Substitutions in a minibinder against a Glomeromycetes kinase domain

The target is a protein kinase domain-containing protein from Glomeromycetes.

Target sequence: MQNEIKIYKVLTNIQGKYIPKLVCYGHYEGGMSFIIGTTLVGTTLGDHITEQQKTKAIEALKAIHDHGVLHNDVRKENILINDNGNVHIIDFGMASLEDLKKKRKSFNRELLELSRLLDYYTM

Starting binder sequence: DRVRLRRGPAAGVPSEAVVPVPEAEYPRLQAIVDRRFAATARIPDREERRRGYANLADSVVADFERN

A model of the two together, with the target as the first chain:
Amino acid sequence: MQNEIKIYKVLTNIQGKYIPKLVCYGHYEGGMSFIIGTTLVGTTLGDHITEQQKTKAIEALKAIHDHGVLHNDVRKENILINDNGNVHIIDFGMASLEDLKKKRKSFNRELLELSRLLDYYTM
Amino acid sequence: DRVRLRRGPAAGVPSEAVVPVPEAEYPRLQAIVDRRFAATARIPDREERRRGYANLADSVVADFERN
Repeated sequence: MQNEIKIYKVLTNIQGKYIPKLVCYGHYEGGMSFIIGTTLVGTTLGDHITEQQKTKAIEALKAIHDHGVLHNDVRKENILINDNGNVHIIDFGMASLEDLKKKRKSFNRELLELSRLLDYYTM
Repeated sequence: DRVRLRRGPAAGVPSEAVVPVPEAEYPRLQAIVDRRFAATARIPDREERRRGYANLADSVVADFERN
């Protein structure tokens, strides 16, 4: 089963707000082939971001974590800012569903990793 | 708007296309994807079927833009 499609479905409630909308998808489990179509929601981080954009990025990752999803690939290329100043997180190809209680340290580490990444672009 | 189509690696080189797709046409795009996967899955020759999956994203885009 294509993991990224499953993750988008788990995150249905935040599509269009914190992650792209899932437009179309297909997979064949026997061959493990897939296609995924998502909205294109902005551009990657520039040289500088605002404190508000940093806050919105952290908000986005927290919303993802609230659904039990660990992103596992937090990098500047996976954080998009659109013309409205909203932030979407993309690329769930490495993402995993985890038990929030059993993996609390992993979720907290990922938030810290994002915060440290964003501090580099806020100064 | 714009839709980013990505193909997974199972049958070939990963590929990506960006296609303008009005929101009203999202169901048509999904229908094309469904049709192409169903047709490809029914190909009896294993090698021909693999090539079908490898070309599937391009075939979907071509079908979408043709209609």

All structures and binding effects described here are inferred by computation, and none has been measured.

What happens when Arg4, in the binder's first strand, is changed to Tyr?

Result: The mutant ranks lower than the parent sequence, the best design so far. Both residues make a backbone hydrogen bond with target Thr38, so the contacts do not explain the drop. A rigid ring may suit this spot less well than a flexible chain.

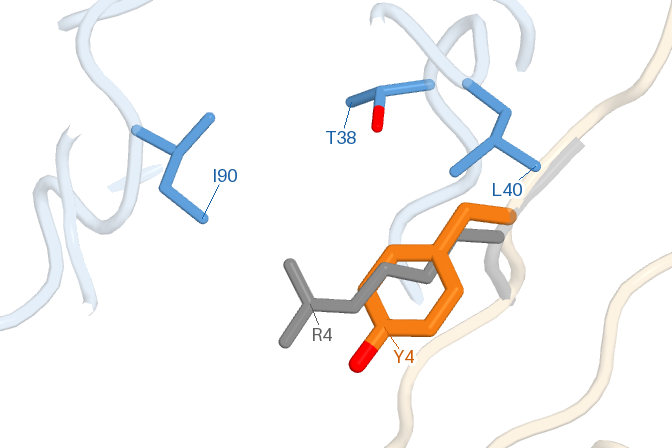
Arg4 to Tyr near target Thr38, Leu40 and Ile90, with the old side chain gray, the new one orange and target residues blue. Here and below, any dashes link polar atoms that lie close in one sampled model; the description keeps to bonds found in a majority of the models.

How does the binder fare with Val3 to Tyr, in the same strand?

Result: The calculation strongly disfavors it. Val3 nestles against target Val23 and Gly37, whereas the mutant cannot be placed on the target with confidence. Its contacts are therefore unknown, but a large ring plausibly overfills a space suited to valine.

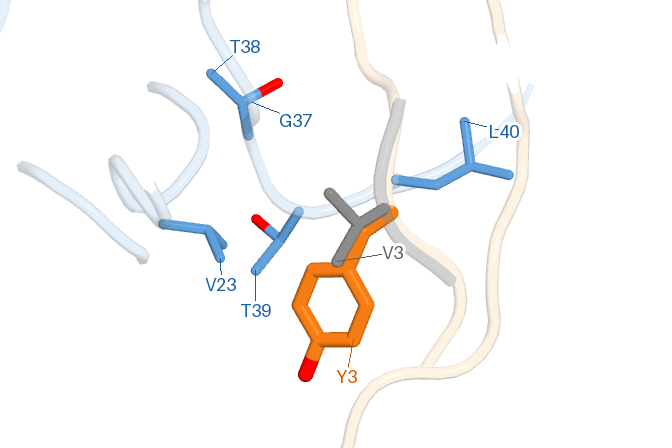
Val3 to Tyr, with target Val23 and Gly37 to Leu40.

What is the effect of Leu5 to Ala, farther along the binder strand?

Result: This mutant ranks far lower. Leu5 rests against target Ile35, while alanine only grazes target Ile36 and Gly37. Trimming the side chain to a methyl group probably leaves a gap in the hydrophobic packing.

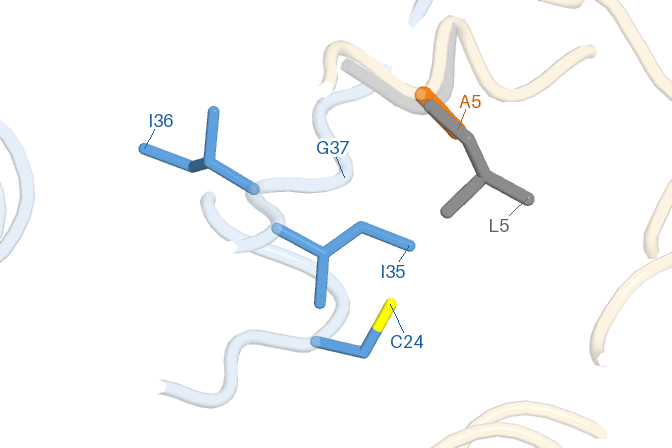
Leu5 to Ala, with target Cys24, Ile35, Ile36 and Gly37.

How does the binder respond to Arg4 to Met?

Result: The ranking is essentially unchanged, and the parent sequence stays. The backbone bond to target Thr38 persists. Methionine is long and flexible like arginine but neutral, which suggests that the charge is dispensable in this parent.

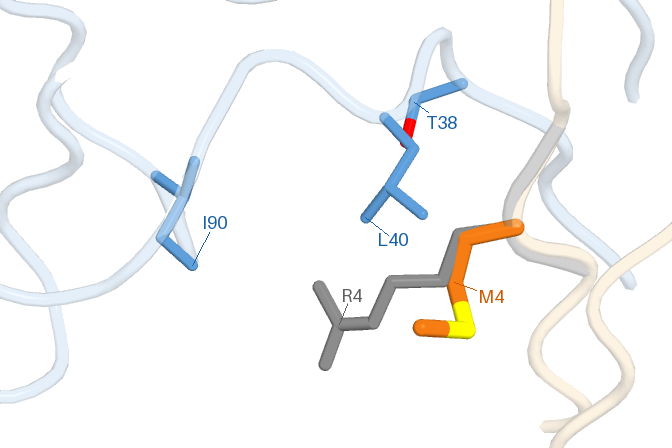
Arg4 to Met, with target Thr38, Leu40 and Ile90.

What follows from Phe37 to Asp, in the binder's first helix?

Result: The two sequences rank about level, so Phe37 stays. Its ring covers target Gly26, His27, Tyr28, Phe34 and Ile35. Aspartate retains the Gly26 and His27 contacts and hydrogen-bonds to the backbone of His27, while binder Tyr53 loses touch with target Ser33. The new bond may offset the lost packing.

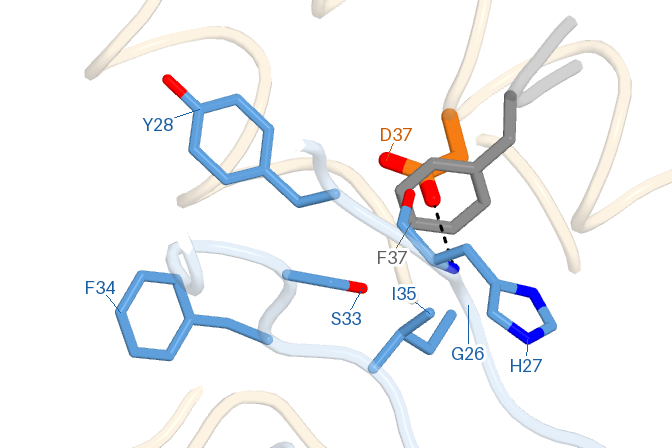
Phe37 to Asp, with target Gly26 to Tyr28 and Ser33 to Ile35.

How does Arg7 to Tyr, in the binder's first strand, compare?

Result: It ranks higher and becomes the parent sequence. Arg7 only brushes target Phe34 and Ile35, but tyrosine settles against Ile35, a natural nonpolar partner for its ring. In the following binder loop, Ala10 gains a backbone hydrogen bond with target Met32, and Pro14 meets target Phe34. The gain may come from both the ring and a better seated loop.

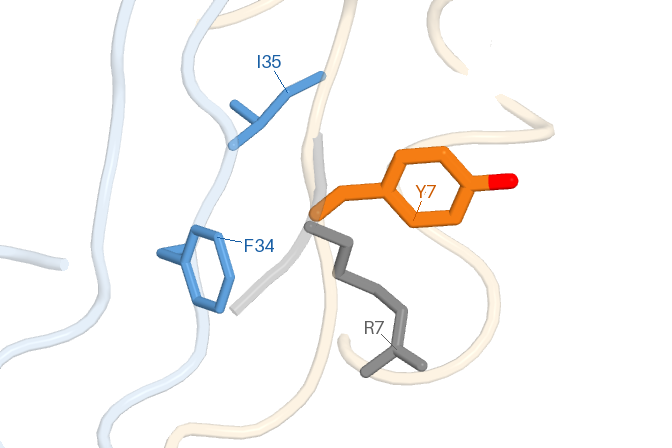
Arg7 to Tyr, with target Phe34 and Ile35.

What does Val3 to Arg do to the binder that now carries Tyr7?

Result: The mutant falls far below its parent. Valine's fit against target Val23 and Gly37 gives way to a complex with no reliable arrangement. Tyrosine and arginine differ in chemistry but are both much larger than valine, so crowding is a likely common cause.

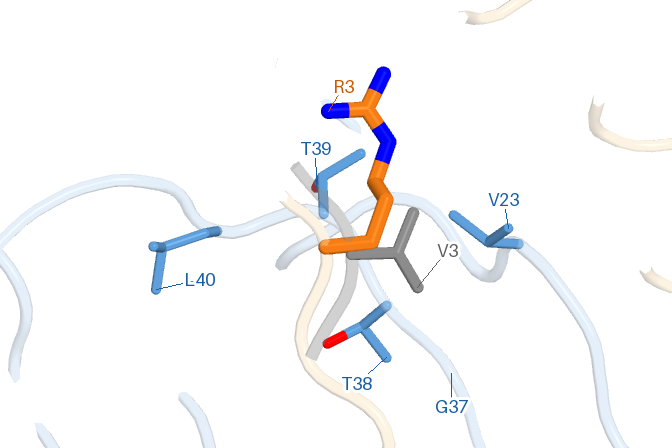
Val3 to Arg, with target Val23 and Gly37 to Leu40.

Where does Gln30 to Lys, in the binder's first helix, rank?

Result: It ranks about the same and is not kept. Gln30 touches target Cys24 and hydrogen-bonds to the backbone of target Tyr25, whereas lysine only skims target Val23 and Cys24. Binder Val3 loses target Val23, and binder Phe37 loses target Tyr28. Possibly compensating, binder Arg4 forms a salt bridge with target Asp91, and binder Ala10 moves its backbone bond from target Met32 to Gly31.

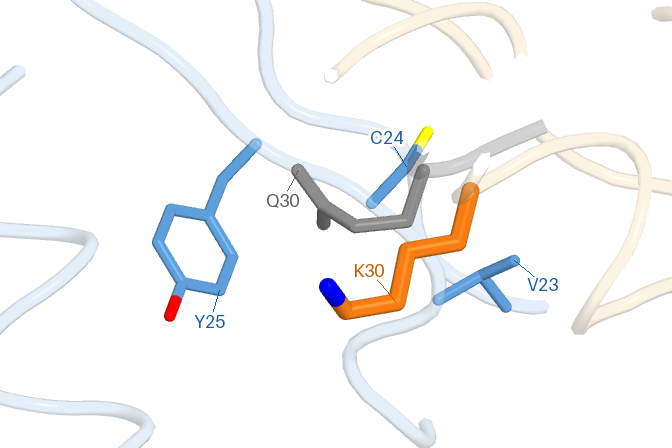
Gln30 to Lys, with target Val23, Cys24 and Tyr25.

What comes of Leu5 to Val in the binder's first strand?

Result: The calculation disfavors it. Valine still reaches target Ile35, and binder Ala57 and Val60 gain contact with that residue too, so no lost contact accounts for the drop. Together with the larger penalty for alanine, this suggests that leucine's extra volume matters.

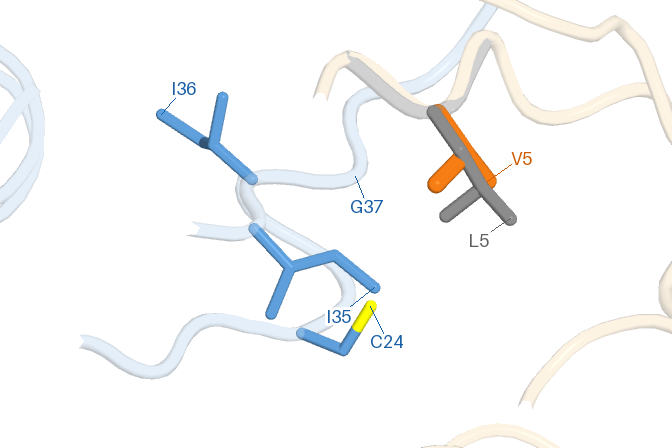
Leu5 to Val, with target Cys24, Ile35, Ile36 and Gly37.

How does the calculation treat Tyr26 to Trp, in the binder's first helix?

Result: The substitution is favored and joins Tyr7 in the parent sequence. Tyrosine lies against target Val23 and Thr39. Tryptophan keeps both and extends to target Lys21, whose hydrocarbon stem can pair with a broad ring. Binder Ala10 also gains contact with target Gly31. Binder Glu23 loses its salt bridge to Lys21, but the added packing appears to outweigh this.

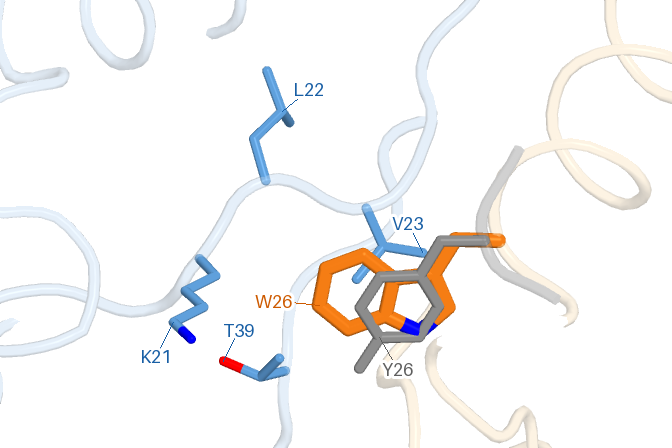
Tyr26 to Trp, with target Lys21, Leu22, Val23 and Thr39.

What happens with Phe37 to Ile, later in that binder helix?

Result: The mutant ranks higher, and Ile37 is carried forward. Phenylalanine spans target Gly26 to Tyr28 and Ser33 to Ile35, while isoleucine keeps just Gly26 and Tyr28. Binder Tyr53, Leu56 and Arg4 gain contact with target Glu29, Tyr28 and Leu40, respectively. Binder Leu5, Arg6 and Ala10 lose their packing against target Ile35, Ile36 and Gly31. The compact hydrophobic side chain may let the second helix sit better, although these mixed changes do not establish a cause.

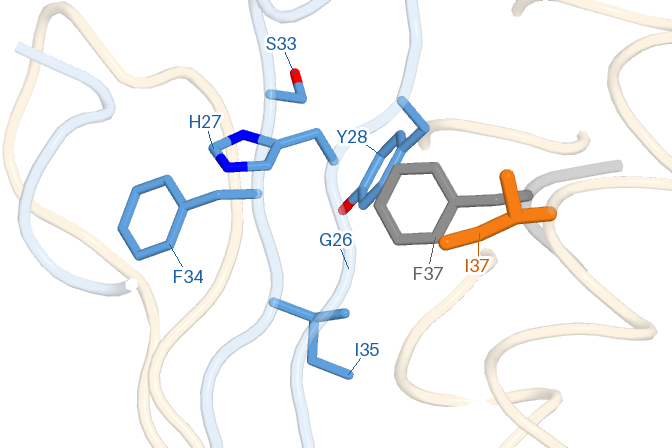
Phe37 to Ile, with target Gly26 to Tyr28 and Ser33 to Ile35.

How does Gln30 to Ile, in the same binder helix, fare?

Result: There is no clear difference, and Gln30 remains. Isoleucine preserves the contact with target Cys24 but cannot make the side-chain hydrogen bond to target Tyr25. Binder Val18 gains contact with target Leu40. As with lysine, that bond seems dispensable.

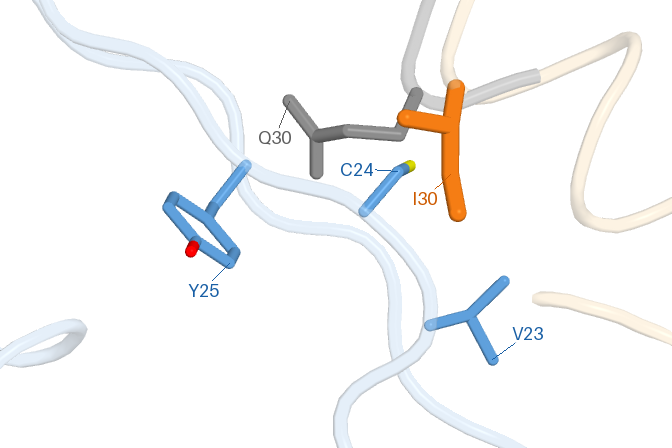
Gln30 to Ile, with target Val23, Cys24 and Tyr25.

What is the effect of Ala10 to Leu, in the loop after the binder's first strand?

Result: The calculation has no clear preference, so Ala10 stays. Leucine keeps the backbone bond with target Met32 and trades a contact with target Gln2 for packing against target Met1, Met32 and Phe34. This wider hydrophobic contact brings no evident gain in predicted binding.

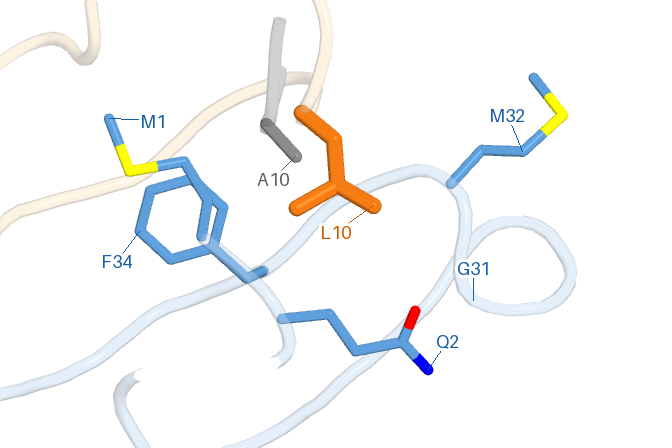
Ala10 to Leu, with target Met1, Gln2, Gly31, Met32 and Phe34.

What about Gly8 to Leu, in the same binder loop?

Result: This mutant ranks lower. Leucine keeps glycine's backbone bond with target Phe34 and adds side-chain contact there, but the loop rearranges. Binder Ala10 swaps its bond to target Met32 for one to Ser33, now only resting against Met32, and binder Pro14 leaves Phe34. In the strand, binder Arg4 loses target Leu40 as Arg6 gains packing with target Ile36. A side chain here may disturb the loop's path.

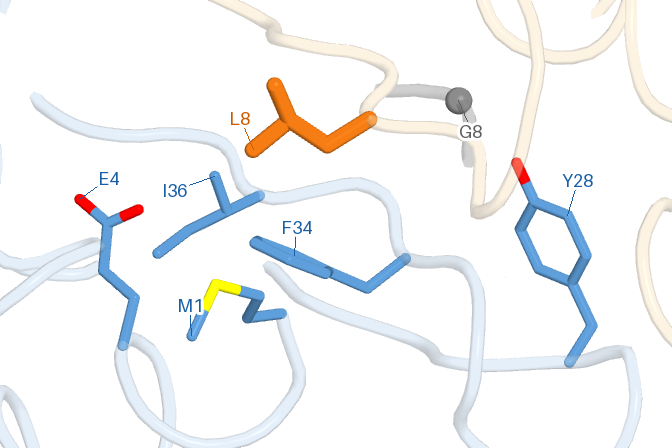
Gly8 to Leu, with target Met1, Glu4, Tyr28, Phe34 and Ile36.

How does the binder fare with Gly8 to Ala?

Result: Alanine is also disfavored. The backbone bond with target Phe34 survives, but binder Ala10 again switches from target Met32 to Ser33. Binder Tyr7 shifts from target Ile35 to Tyr28, and binder Arg4 loses target Leu40. Since even a methyl group has this effect, the loop probably depends on glycine's backbone freedom or tiny size.

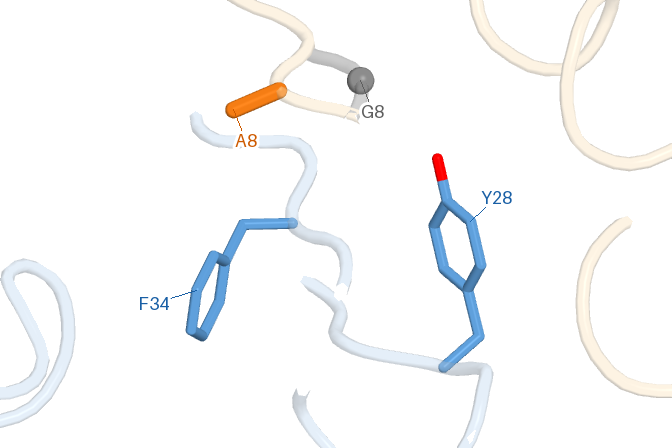
Gly8 to Ala, with target Tyr28 and Phe34.

What does Arg4 to Met do in the binder that now has Tyr7, Trp26 and Ile37?

Result: This time it ranks lower. Methionine keeps arginine's contacts with target Thr38 and Leu40, so these do not explain the drop. Farther away, binder Ala10 loses its bond to target Met32 and binder Pro14 leaves target Phe34, perhaps outweighing new packing by binder Arg6, Val18 and Leu56. A substitution that is neutral in one parent need not be neutral in another.

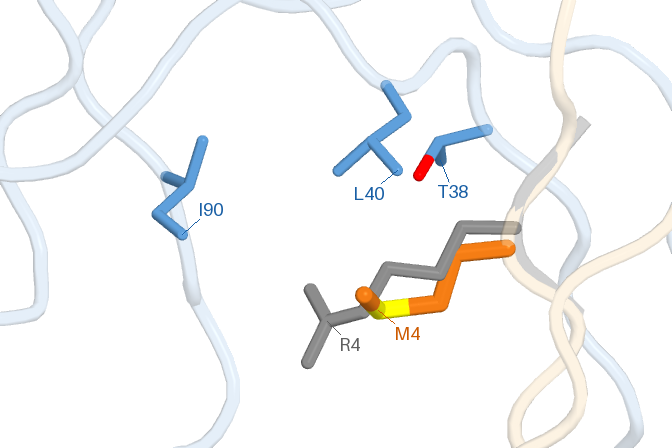
Arg4 to Met, with target Thr38, Leu40 and Ile90.

What follows from Glu65 to Arg, near the end of the binder's second helix?

Result: The ranking holds roughly steady, and Glu65 stays. Neither side chain makes lasting contact with the target, which is probably why reversing the charge matters so little.

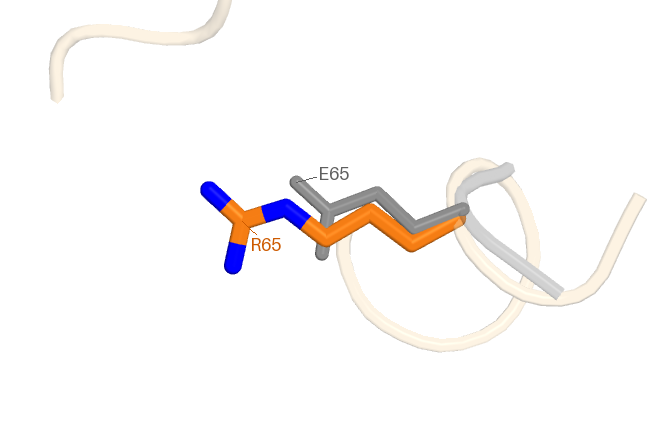
Glu65 to Arg, with no target residue near enough to draw.

Where does Ala57 to Tyr, also in the binder's second helix, rank?

Result: It is about even with the parent sequence and is not adopted. Like alanine, tyrosine makes only glancing contact with target Ile35, so the ring finds no real partner. Binder Leu5, Arg6 and Val18 gain packing while binder Arg4 and Val33 lose some, changes that may cancel.

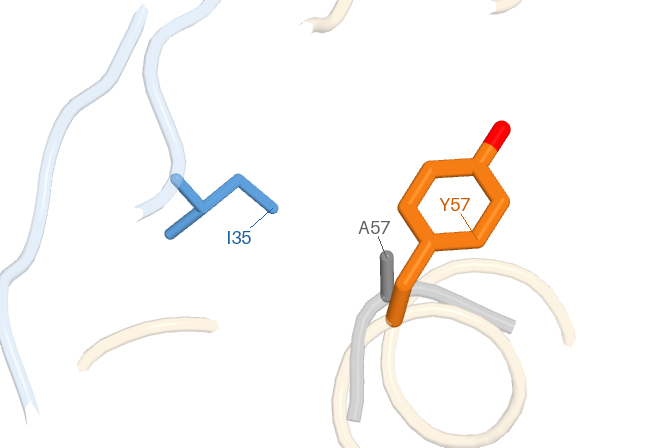
Ala57 to Tyr, with target Ile35.

How does Glu23 to Tyr, in the binder's first helix, compare?

Result: It is neither favored nor disfavored, and Glu23 is retained. Since the arrival of Trp26, this glutamate has only a marginal contact with target Lys21, so there seems little to lose. Tyrosine makes no stable target contact, and binder Val33 slips away from target Cys24.

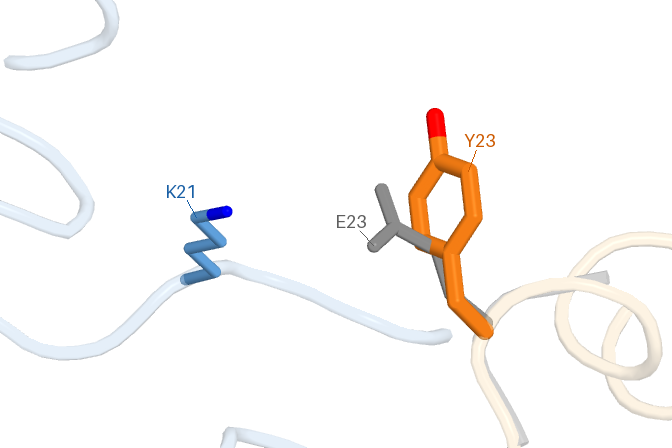
Glu23 to Tyr, with target Lys21.

The best design overall combines Arg7 to Tyr, Tyr26 to Trp and Phe37 to Ile. It ranks far higher than the starting binder, and its interface is predicted with confidence.

Final binder sequence: DRVRLRYGPAAGVPSEAVVPVPEAEWPRLQAIVDRRIAATARIPDREERRRGYANLADSVVADFERN

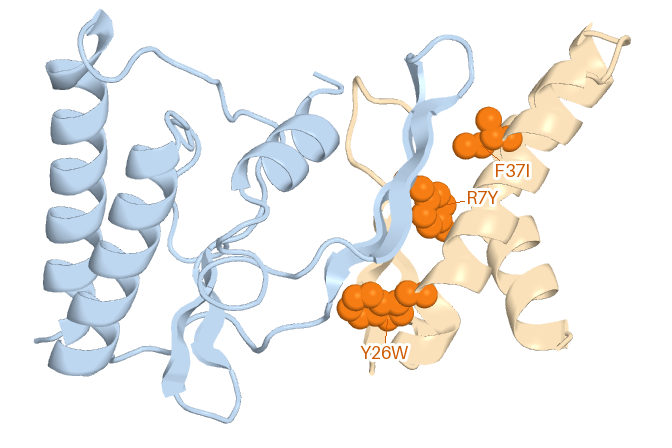
The final complex, with the target pale blue, the binder pale orange and the side chains that differ from the start as orange spheres.

The predictions favor a binder that lays a strand and loop along the target's own strand, with backbone hydrogen bonds from binder Arg2, Arg4, Arg6, Gly8 and Ala10 to target Leu40, Thr38, Ile36, Phe34 and Met32, respectively. Binder Arg6 adds salt bridges to target Glu4 and Asp91, though it is never varied. Along this stretch the calculation prefers a compact valine at position 3, arginine at 4, a full-sized leucine at 5, tyrosine at 7 against target Ile35, and glycine at 8.

On the binder's helices, the predictions favor a broad aromatic at position 26, over target Lys21, Val23 and Thr39, and a compact hydrophobic residue at 37, against target Gly26 and Tyr28. Binder Leu29, Gln30 and Val33 cover target Cys24, while binder Tyr53 and Leu56 meet target Tyr28. Binder positions 10, 23, 30, 57 and 65 tolerate the substitutions tried without clear gain. The changes to avoid, by these predictions, are above all bulk at binder position 3 and shortening at 5, followed by adding a side chain at 8 or replacing Arg4 with tyrosine or, in the final design, methionine.